Mutational analysis of a minibinder against a Bacteroidota response regulator

The site on this target, a response regulator transcription factor from Bacteroidota, poses a problem of mixed chemistry. Its helices present aliphatic and aromatic groups that can be buried, while the adjoining loops carry histidine, asparagines and aspartates that need polar partners or continued access to water. A binder must accommodate both. All structures and binding outcomes described here come from computation, not measurement.

Target sequence: MSYSILIVDDHKVTALGYQSILENNDFNLEFEFNICTSLQEAYKLISNSSNPKHFDIIFLDRSMPVYEEKNIKSGEELIPLIRKQSELSKTVILTSLTEKFSIYDVMHKNRPDAMMIKSEIDDENLILCVQTILDNKSYQSPLVREALKEEINTKGHFDTVDRQIITLLSKGFRNASIAEQLSLSASAVEKRKSKIKDYLNVKGNDEEIILESRRLGYI

Starting binder sequence: VDDDDDDDDDREQREIELEIELQINAEEFKDQIRRAGGGDRKELRRDFRRFAHRFLREFNELQ

In silico complex, binder last:
Amino acid sequence: MSYSILIVDDHKVTALGYQSILENNDFNLEFEFNICTSLQEAYKLISNSSNPKHFDIIFLDRSMPVYEEKNIKSGEELIPLIRKQSELSKTVILTSLTEKFSIYDVMHKNRPDAMMIKSEIDDENLILCVQTILDNKSYQSPLVREALKEEINTKGHFDTVDRQIITLLSKGFRNASIAEQLSLSASAVEKRKSKIKDYLNVKGNDEEIILESRRLGYI
Amino acid sequence: VDDDDDDDDDREQREIELEIELQINAEEFKDQIRRAGGGDRKELRRDFRRFAHRFLREFNELQ
């Protein structure tokens, strides 16, 4: 029995590399591949209702040029469309992210069947990922798993807004700009920063929040 | 005119070269696997996926 795989990646060599690894597995898994090199091409292929094509697995590279007509900004933003058009399809996010907050937010928002950090992919774990999700289990590469474990350890201390505040601080934004971007009052931002400092056990300025957050791998 | 474009052109040229190398080597591996006897096919498939992994690592480092 042959499984159908769609690979969405703006670099064809990357898609061909994944295809070459998966085609040469030792587990007698047989695959058919389709490659889309743009979000527009993928959107049109997935949403084609006149000749719908079923994919058992869809690999979504995150960093891709925007499909401006549909305002699709990244590969994982195709997941709602996939679930509407092909709810049995397994979704895999591939990403170069290395910051735990970013990894957690992508995983939590999209809830894919698998997420892999591209620097952690090798021939063995890519095949394992596919086997795992075809067995209706979830797969996360090591850094993704670590980011999810860290969220469990910090549960109740950081919510989404707290993570956004830390991220914006690391980019050099001041409280007024942070408050404006997050639709918060300046006093709400200050209260959240105070709680962040208490949790991180830092007593100084915003730079100490940034340094400790980087030491922990959050940013 | 400045040399700033040289780094981007060199990286783009290297990316094109890697794509061509992967395609050529993939076709060669497919030919070898097609011609091979049963036992040799498993080893050639392992060699092919290991080659593909090393190529992916090099390409990812260009990004």
């Amino acid at each position: 029995m042959s499984y159908s795989i769609l690979i969405v990646d703006d670099h064809k060599v990357t898609a061909l590399g994944y295809q070459s690894i998966l085609e040469n597995n030792d587990f007698n898994l047989e695959f058919e591949f389709n490659i889309c090199t743009s979000l527009q091409e993928a959107y049109k292929l997935i949403s084609n209702s006149s000749n719908p094509k079923h994919f058992d697995i869809i690999f979504l590279d995150r960093s891709m040029p925007v499909y401006e007509e549909k305002n699709i900004k990244s590969g994982e933003e195709l997941i709602p469309l996939i679930r509407k058009q092909s709810e049995l399809s397994k979704t895999v996010i591939l990403t170069s992210l290395t910051e735990k907050f970013s990894i957690y937010d992508v995983m939590h928002k999209n809830r894919p069947d698998a997420m892999m950090i591209k620097s952690e992919i090798d021939d063995e774990n890519l095949i394992l990922c596919v086997q795992t999700i075809l067995d209706n289990k979830s797969y996360q590469s090591p850094l993704v798993r670590e980011a999810l474990k860290e969220e469990i350890n910090t549960k109740g201390h950081f919510d989404t807004v707290d993570r956004q505040i830390i991220t914006l601080l690391s980019k050099g934004f001041r409280n007024a700009s942070i408050a404006e971007q997050l639709s918060l009052s300046a006093s709400a931002v200050e209260k959240r920063k105070s709680k962040i400092k208490d949790y991180l056990n830092v007593k100084g300025n915003d730079e100490e929040i940034i340094l400790e957050s980087r030491r922990l791998g959050y940013i | 005119v400045d040399d700033d474009d040289d780094d981007d052109d060199d990286r783009e040229q290297r990316e094109i070269e890697l794509e061509i190398e992967l395609q050529i080597n993939a076709e060669e591996f497919k030919d070898q696997i097609r011609r091979a006897g049963g036992g040799d096919r498993k080893e050639l498939r392992r060699d092919f996926r290991r080659f593909a992994h090393r190529f992916l690592r090099e390409f990812n480092e260009l990004q």

The 63-residue binder meets the target mainly through its second helix. Each variant is built on, and compared with, the parent sequence, meaning the best design so far. Mutations always refer to the binder.

Variant 1. R49K+N60D vs. the parent sequence: predicted to be much weaker. In helix 2, R49 lies against target I21, hydrogen-bonds to the backbone of N24 and forms salt bridges with D26 and D123, whereas N60 only grazes target K118. The variant cannot be placed reliably. Lysine may be unable to reproduce the branched bonding of a guanidinium group, although N60D could also contribute.

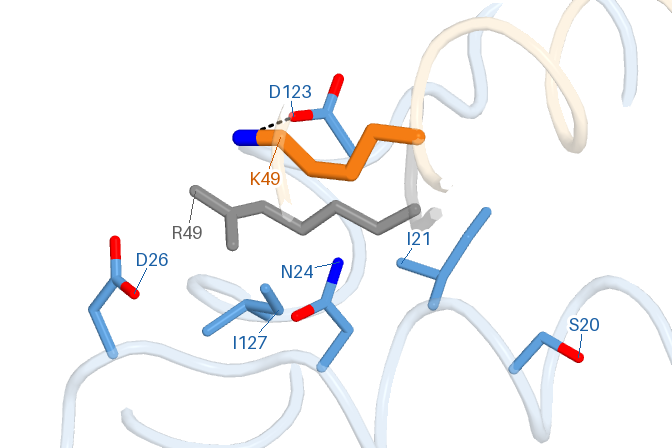
R49K near target I21, N24, D26 and D123, with the old side chain gray, the new one orange and target residues blue. Each close-up shows one of several predicted models, with close polar atoms joined by dashes; the text follows the consensus of the predictions, so the two can differ.

Variant 2. As far as predicted binding goes, R49L+Q63S is highly detrimental. Leucine can make none of the polar bonds of R49, and serine shortens the terminal residue that hydrogen-bonds to target H11. No dependable binding geometry emerges, and the two effects cannot be separated.

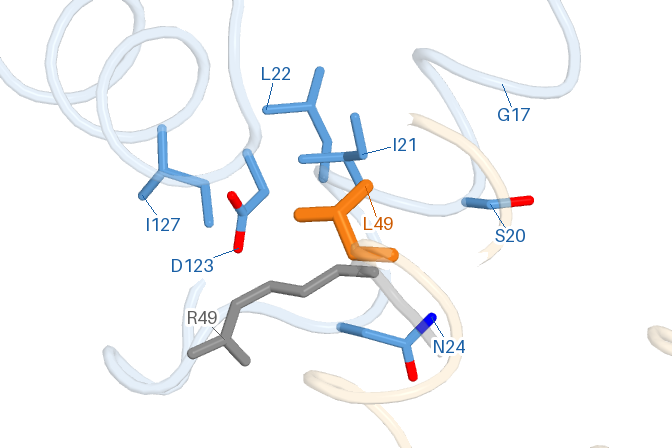
R49L near target I21, N24 and D123, with the variant laid onto the earlier design's pose.

Variant 3. L56F gives a looser predicted binder than the parent sequence. L56, in helix 2, rests against target T14, G17 and Y18. Phenylalanine keeps G17 and Y18 but exchanges T14 for I21 and I121, while binder E19 and Q23 gain contacts with target K12 and L16. The ring may be too bulky to sit well over the glycine, despite the added contacts.

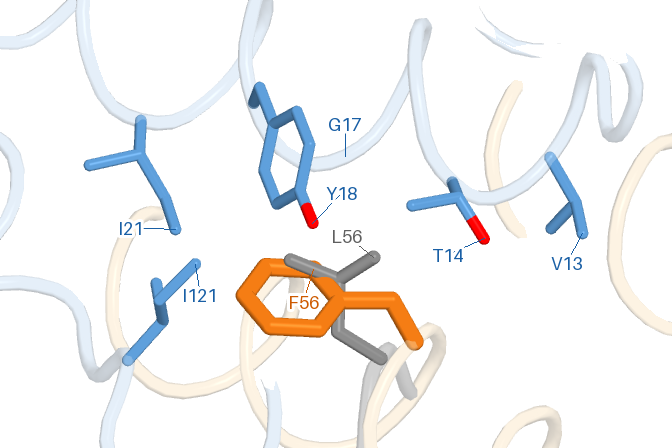
L56F among target T14, G17, Y18, I21 and I121.

Variant 4. Q23D+L56Y is expected to bind far more weakly than the parent sequence, and its position on the target is uncertain. Q23, in helix 1, makes only marginal contact with target L16. Another ring at position 56 is a plausible cause, but the new carboxylate may share responsibility.

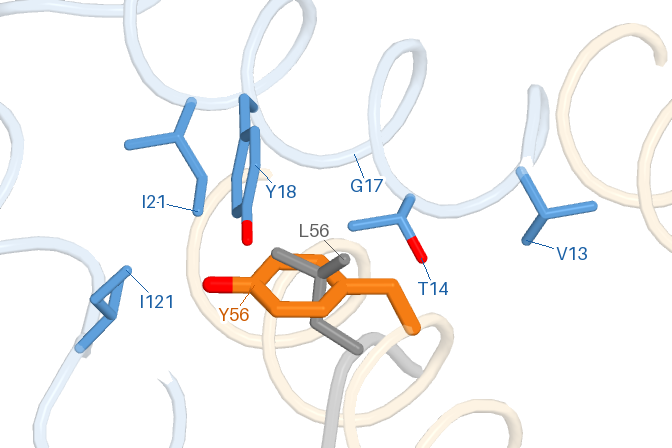
L56Y near target T14, G17, Y18 and I121.

Variant 5. For predicted binding, K42E is essentially neutral. K42, in helix 2, touches target D26 without forming a salt bridge, and glutamate has no persistent target contact. Tolerance of a charge reversal suggests a peripheral position.

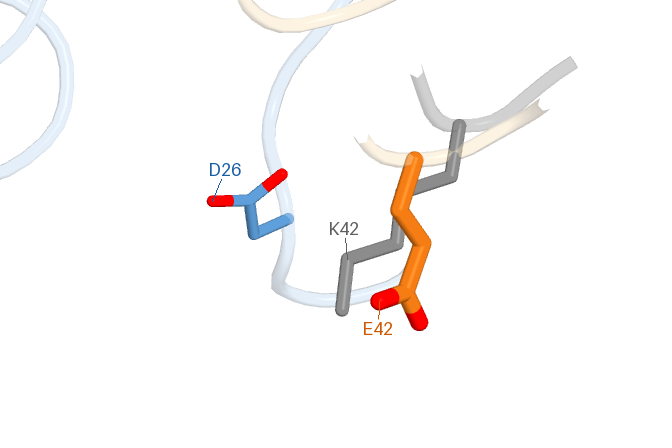
K42E beside target D26.

Variant 6. R45K+L56W yields a much looser binder in the prediction, with no well-defined complex. R45, in helix 2, normally lies against target N24. Tryptophan may crowd the surface around target G17, but the shortened side chain at position 45 is an equally possible cause.

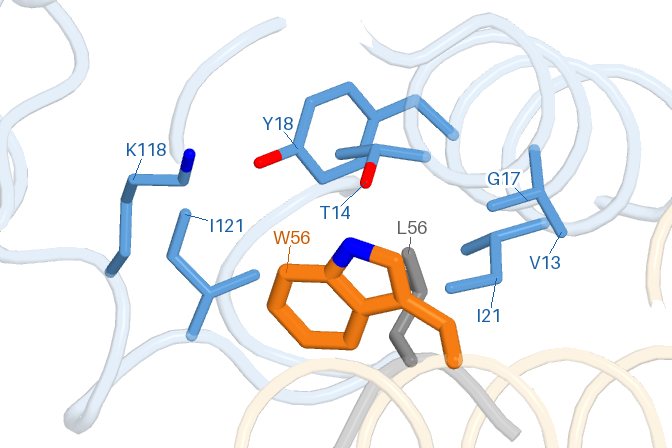
L56W near target V13, G17, Y18 and I121.

Variant 7. R45K+A52H vs. the parent sequence: much weaker, as modelled. A52, in helix 2, sits just within reach of target G17, S20 and I21, where an imidazole may not fit. The variant has no reliable placement, and neither mutation can be blamed individually.

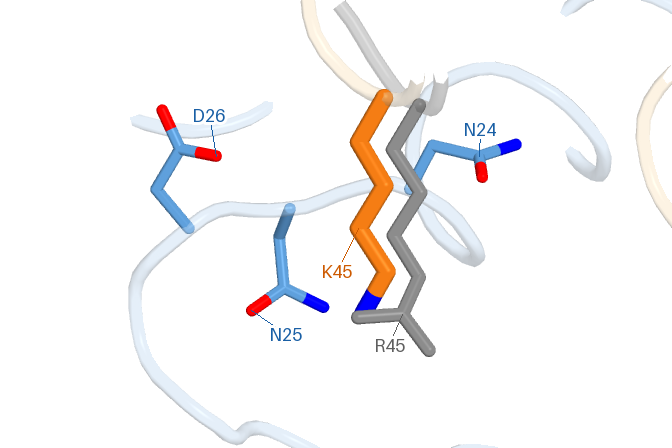
R45K near target N24, N25 and D26.

Variant 8. R45L is strongly detrimental to computed binding, leaving the binder without a clear orientation. This mutation stands alone, so position 45 matters more than its modest contact with target N24 would suggest. The long, cationic arginine probably suits the polar loop around target D26 better than leucine does.

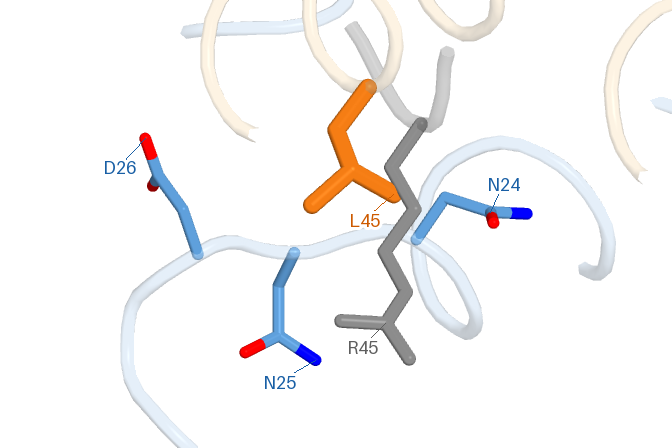
R45L near target N24, N25 and D26.

Variant 9. With L56T, the binder is predicted to be about as tight as the parent sequence. Threonine retains target T14 and Y18 but loses G17. Binder L18, E19 and F29 gain contacts with target V13, K12 and N24, respectively, while F48 leaves target N24 and Q63 loses its hydrogen bond to target H11. Position 56 apparently tolerates a smaller side chain better than a larger one.

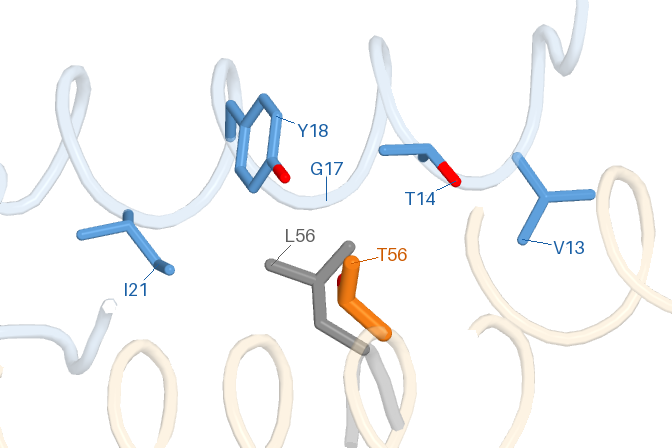
L56T near target T14, G17 and Y18.

Variant 10. L22D+F48Y is roughly equivalent to the parent sequence in predicted affinity. Aspartate gives up the contact between L22, in helix 1, and target L16. In helix 2, tyrosine preserves the contacts of F48 with target S20 and N24 and adds a hydrogen bond to S20. The changes may cancel, or both may be minor.

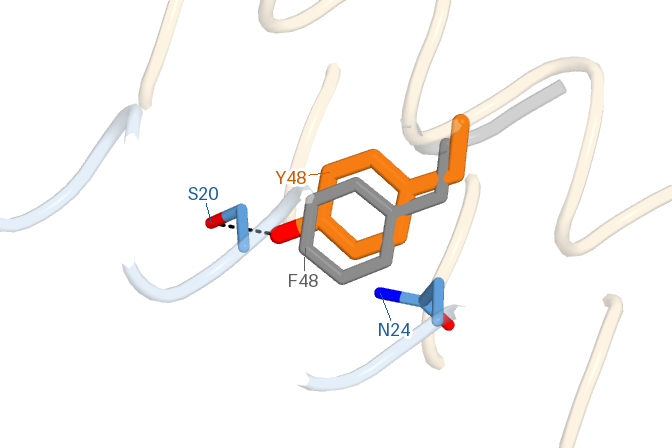
F48Y beside target S20 and N24.

Variant 11. As far as modelled binding goes, R45Y+A52H is very harmful, and no trustworthy complex is obtained. The result fits a need for arginine beside target N24, but it leaves the effect of histidine opposite target G17 unresolved.

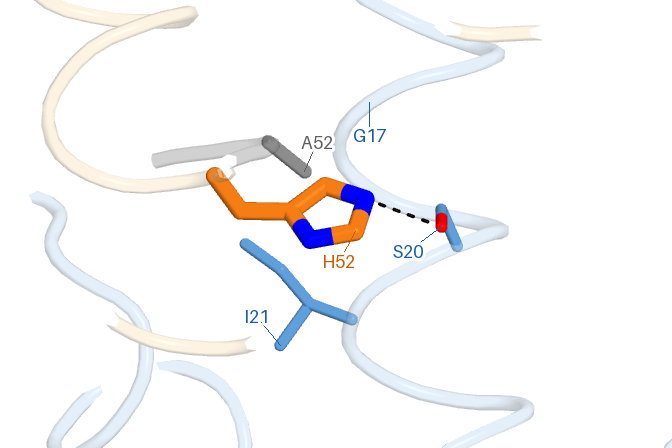
A52H facing target G17, S20 and I21.

Variant 12. E19R+Q23A produces a looser predicted binder than the parent sequence. In helix 1, E19 rests on target V13, whereas arginine only brushes V13 and K12, and alanine loses the faint contact of Q23 with target L16. Binder F29 replaces F48 against target N24. Repulsion from target K12 is possible, though neither mutation is isolated.

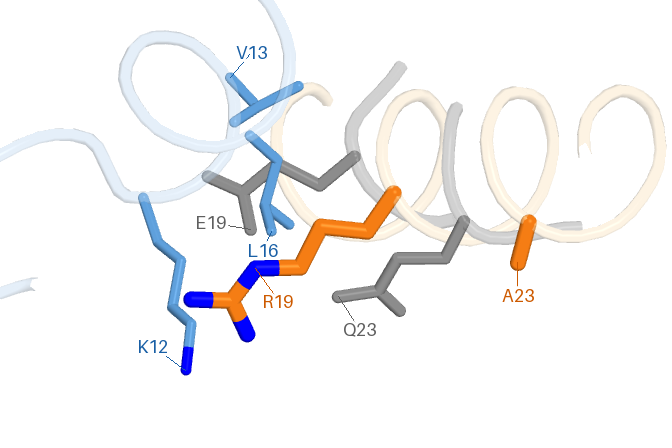
E19R+Q23A near target K12, V13 and L16.

Variant 13. H53K vs. the parent sequence: predicted to be weaker, with an unresolved binding mode. H53, in helix 2, hydrogen-bonds to the backbone of target I121 and touches D122. A positive charge is evidently insufficient beside this acidic loop, perhaps because a long, flexible side chain fits it poorly.

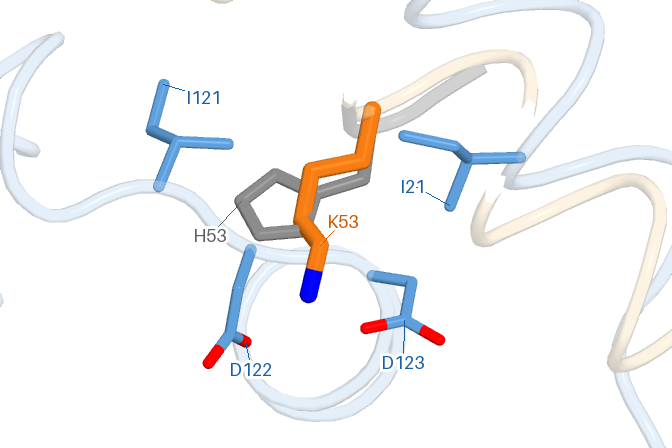
H53K near target I121, D122 and D123.

Variant 14. I33N is detrimental to predicted binding. I33, in helix 1, makes slight contact with target N24, and asparagine makes no lasting one. Binder F29 again replaces F48 at N24, and R45 gains a salt bridge with target D26. These contacts do not explain the decline, which could reflect poorer packing within the binder.

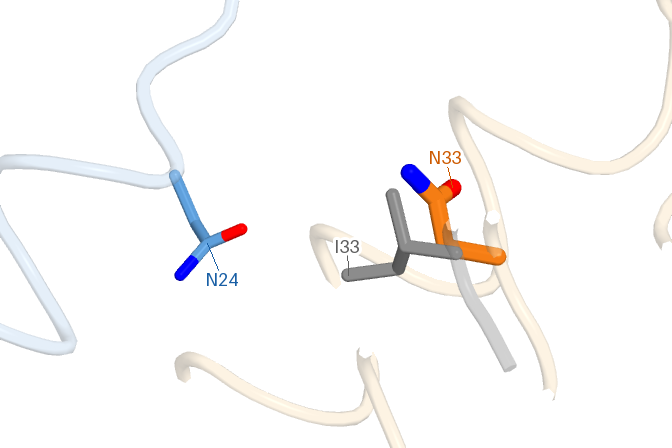
I33N near target N24.

Variant 15. L18H+R50Q gives a tighter predicted binder and becomes the parent sequence. In helix 1, histidine skims target V13 much as L18 does. In helix 2, glutamine trades the salt bridge of R50 with target D123 for a glancing contact. Meanwhile, binder E19 reaches target K12 and R49 reaches target I127. Better seating of these other residues may outweigh the lost bridge, but neither mutation can be credited alone.

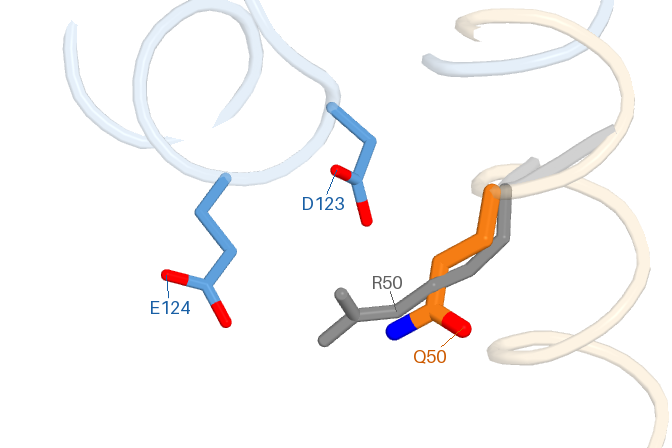
R50Q near target D123 and E124.

Variant 16. R45Y+F59Y is computed to bind much more weakly than the new parent sequence and lacks a credible placement. F59, late in helix 2, lies against target H11 and V13. The variant adds a hydroxyl there while removing the arginine beside target N24.

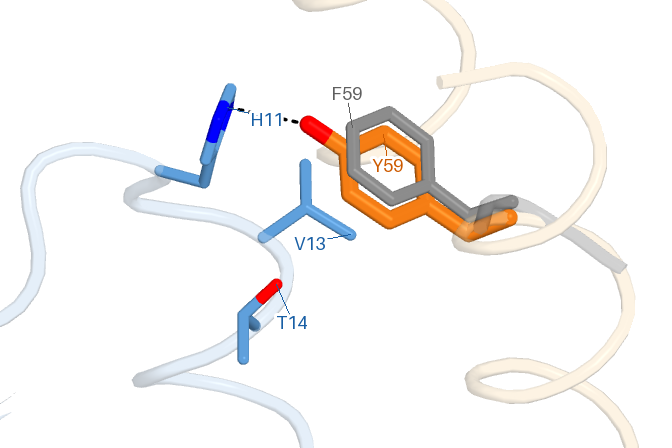
F59Y near target H11, V13 and T14.

Variant 17. For predicted binding, F59Y alone is beneficial, and it is carried forward. Tyrosine keeps the contact with target V13 and hydrogen-bonds to H11, while binder L56 gains contact with V13. Binder E15 loses its hydrogen bond to H11, and R49 leaves target I127. A ring with a polar tip appears to suit the adjacent valine and histidine. The comparison also implicates R45Y in the preceding loss.

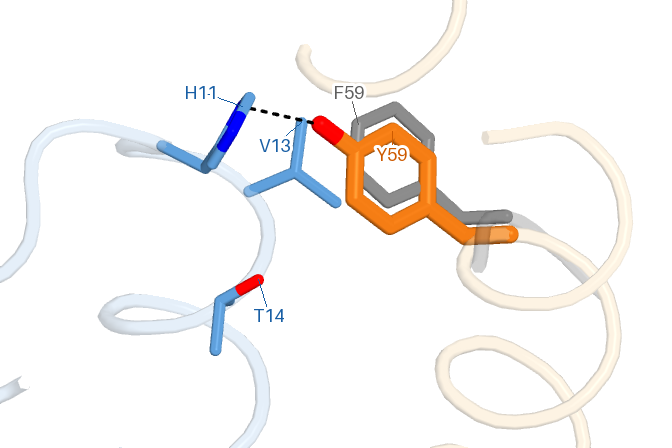
F59Y beside target H11, V13 and T14.

Variant 18. A52V+H53V is expected to bind more tightly than the parent sequence, and both mutations are retained. In this parent, A52 contacts target I21 and H53 contacts target D122. V52 additionally covers G17, and V53 extends to D123. Binder F29 gains target N24, R45 forms a salt bridge with target D26, and R49 regains target I127. Compact, branched side chains probably improve the fit, although their separate contributions are unknown.

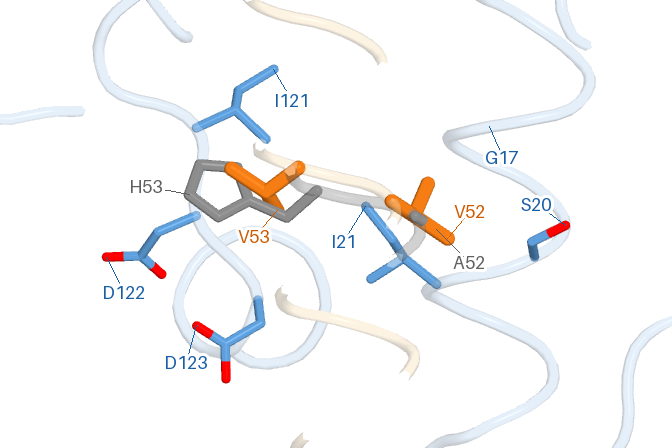
A52V+H53V facing target G17, I21, D122 and D123.

The best design overall is L18H+R50Q+A52V+H53V+F59Y. Its interface is modelled with confidence, and its predicted binding is far stronger than that of the starting binder.

Final binder sequence: VDDDDDDDDDREQREIEHEIELQINAEEFKDQIRRAGGGDRKELRRDFRQFVVRFLREYNELQ

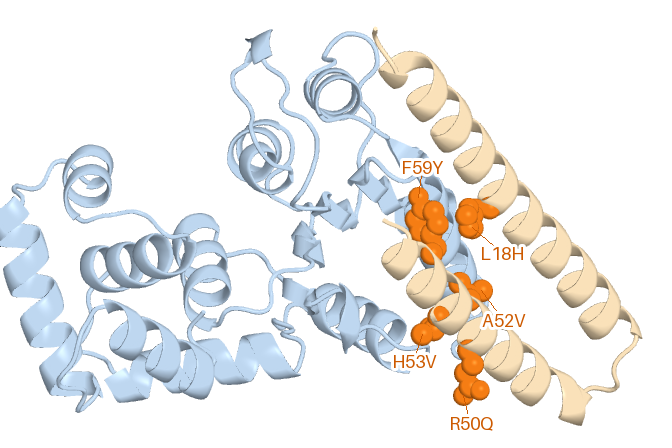
The final complex, with the target pale blue, the binder pale orange and side chains that differ from the start shown as orange spheres.

The predictions favor a binder whose second helix combines polar contacts at each end with compact packing between them. Arginine is preferred at position 45, facing target N24 and D26, and probably at 49, which also spans target I21, D123 and I127 but is only altered alongside other mutations. The valine pair at 52 and 53 suits the surface from target G17 and I21 to D122 and D123. Position 56 accepts leucine or threonine against target Y18, and position 59 favors tyrosine for target H11 and V13. In the final model, binder F48 covers target S20 and N24, R57 bonds to the backbone of target I121, Q63 bonds to target H11, and E19 and L22 lie against target L16.

The predictions argue against replacing either R45 or R49, placing aromatic rings at 56, or introducing lysine at 53 or asparagine at 33. Histidine at 52 and arginine at 19 are suspect but untested alone. Positive charge is not uniformly useful around the target's aspartates, since it appears dispensable at binder positions 42 and 50.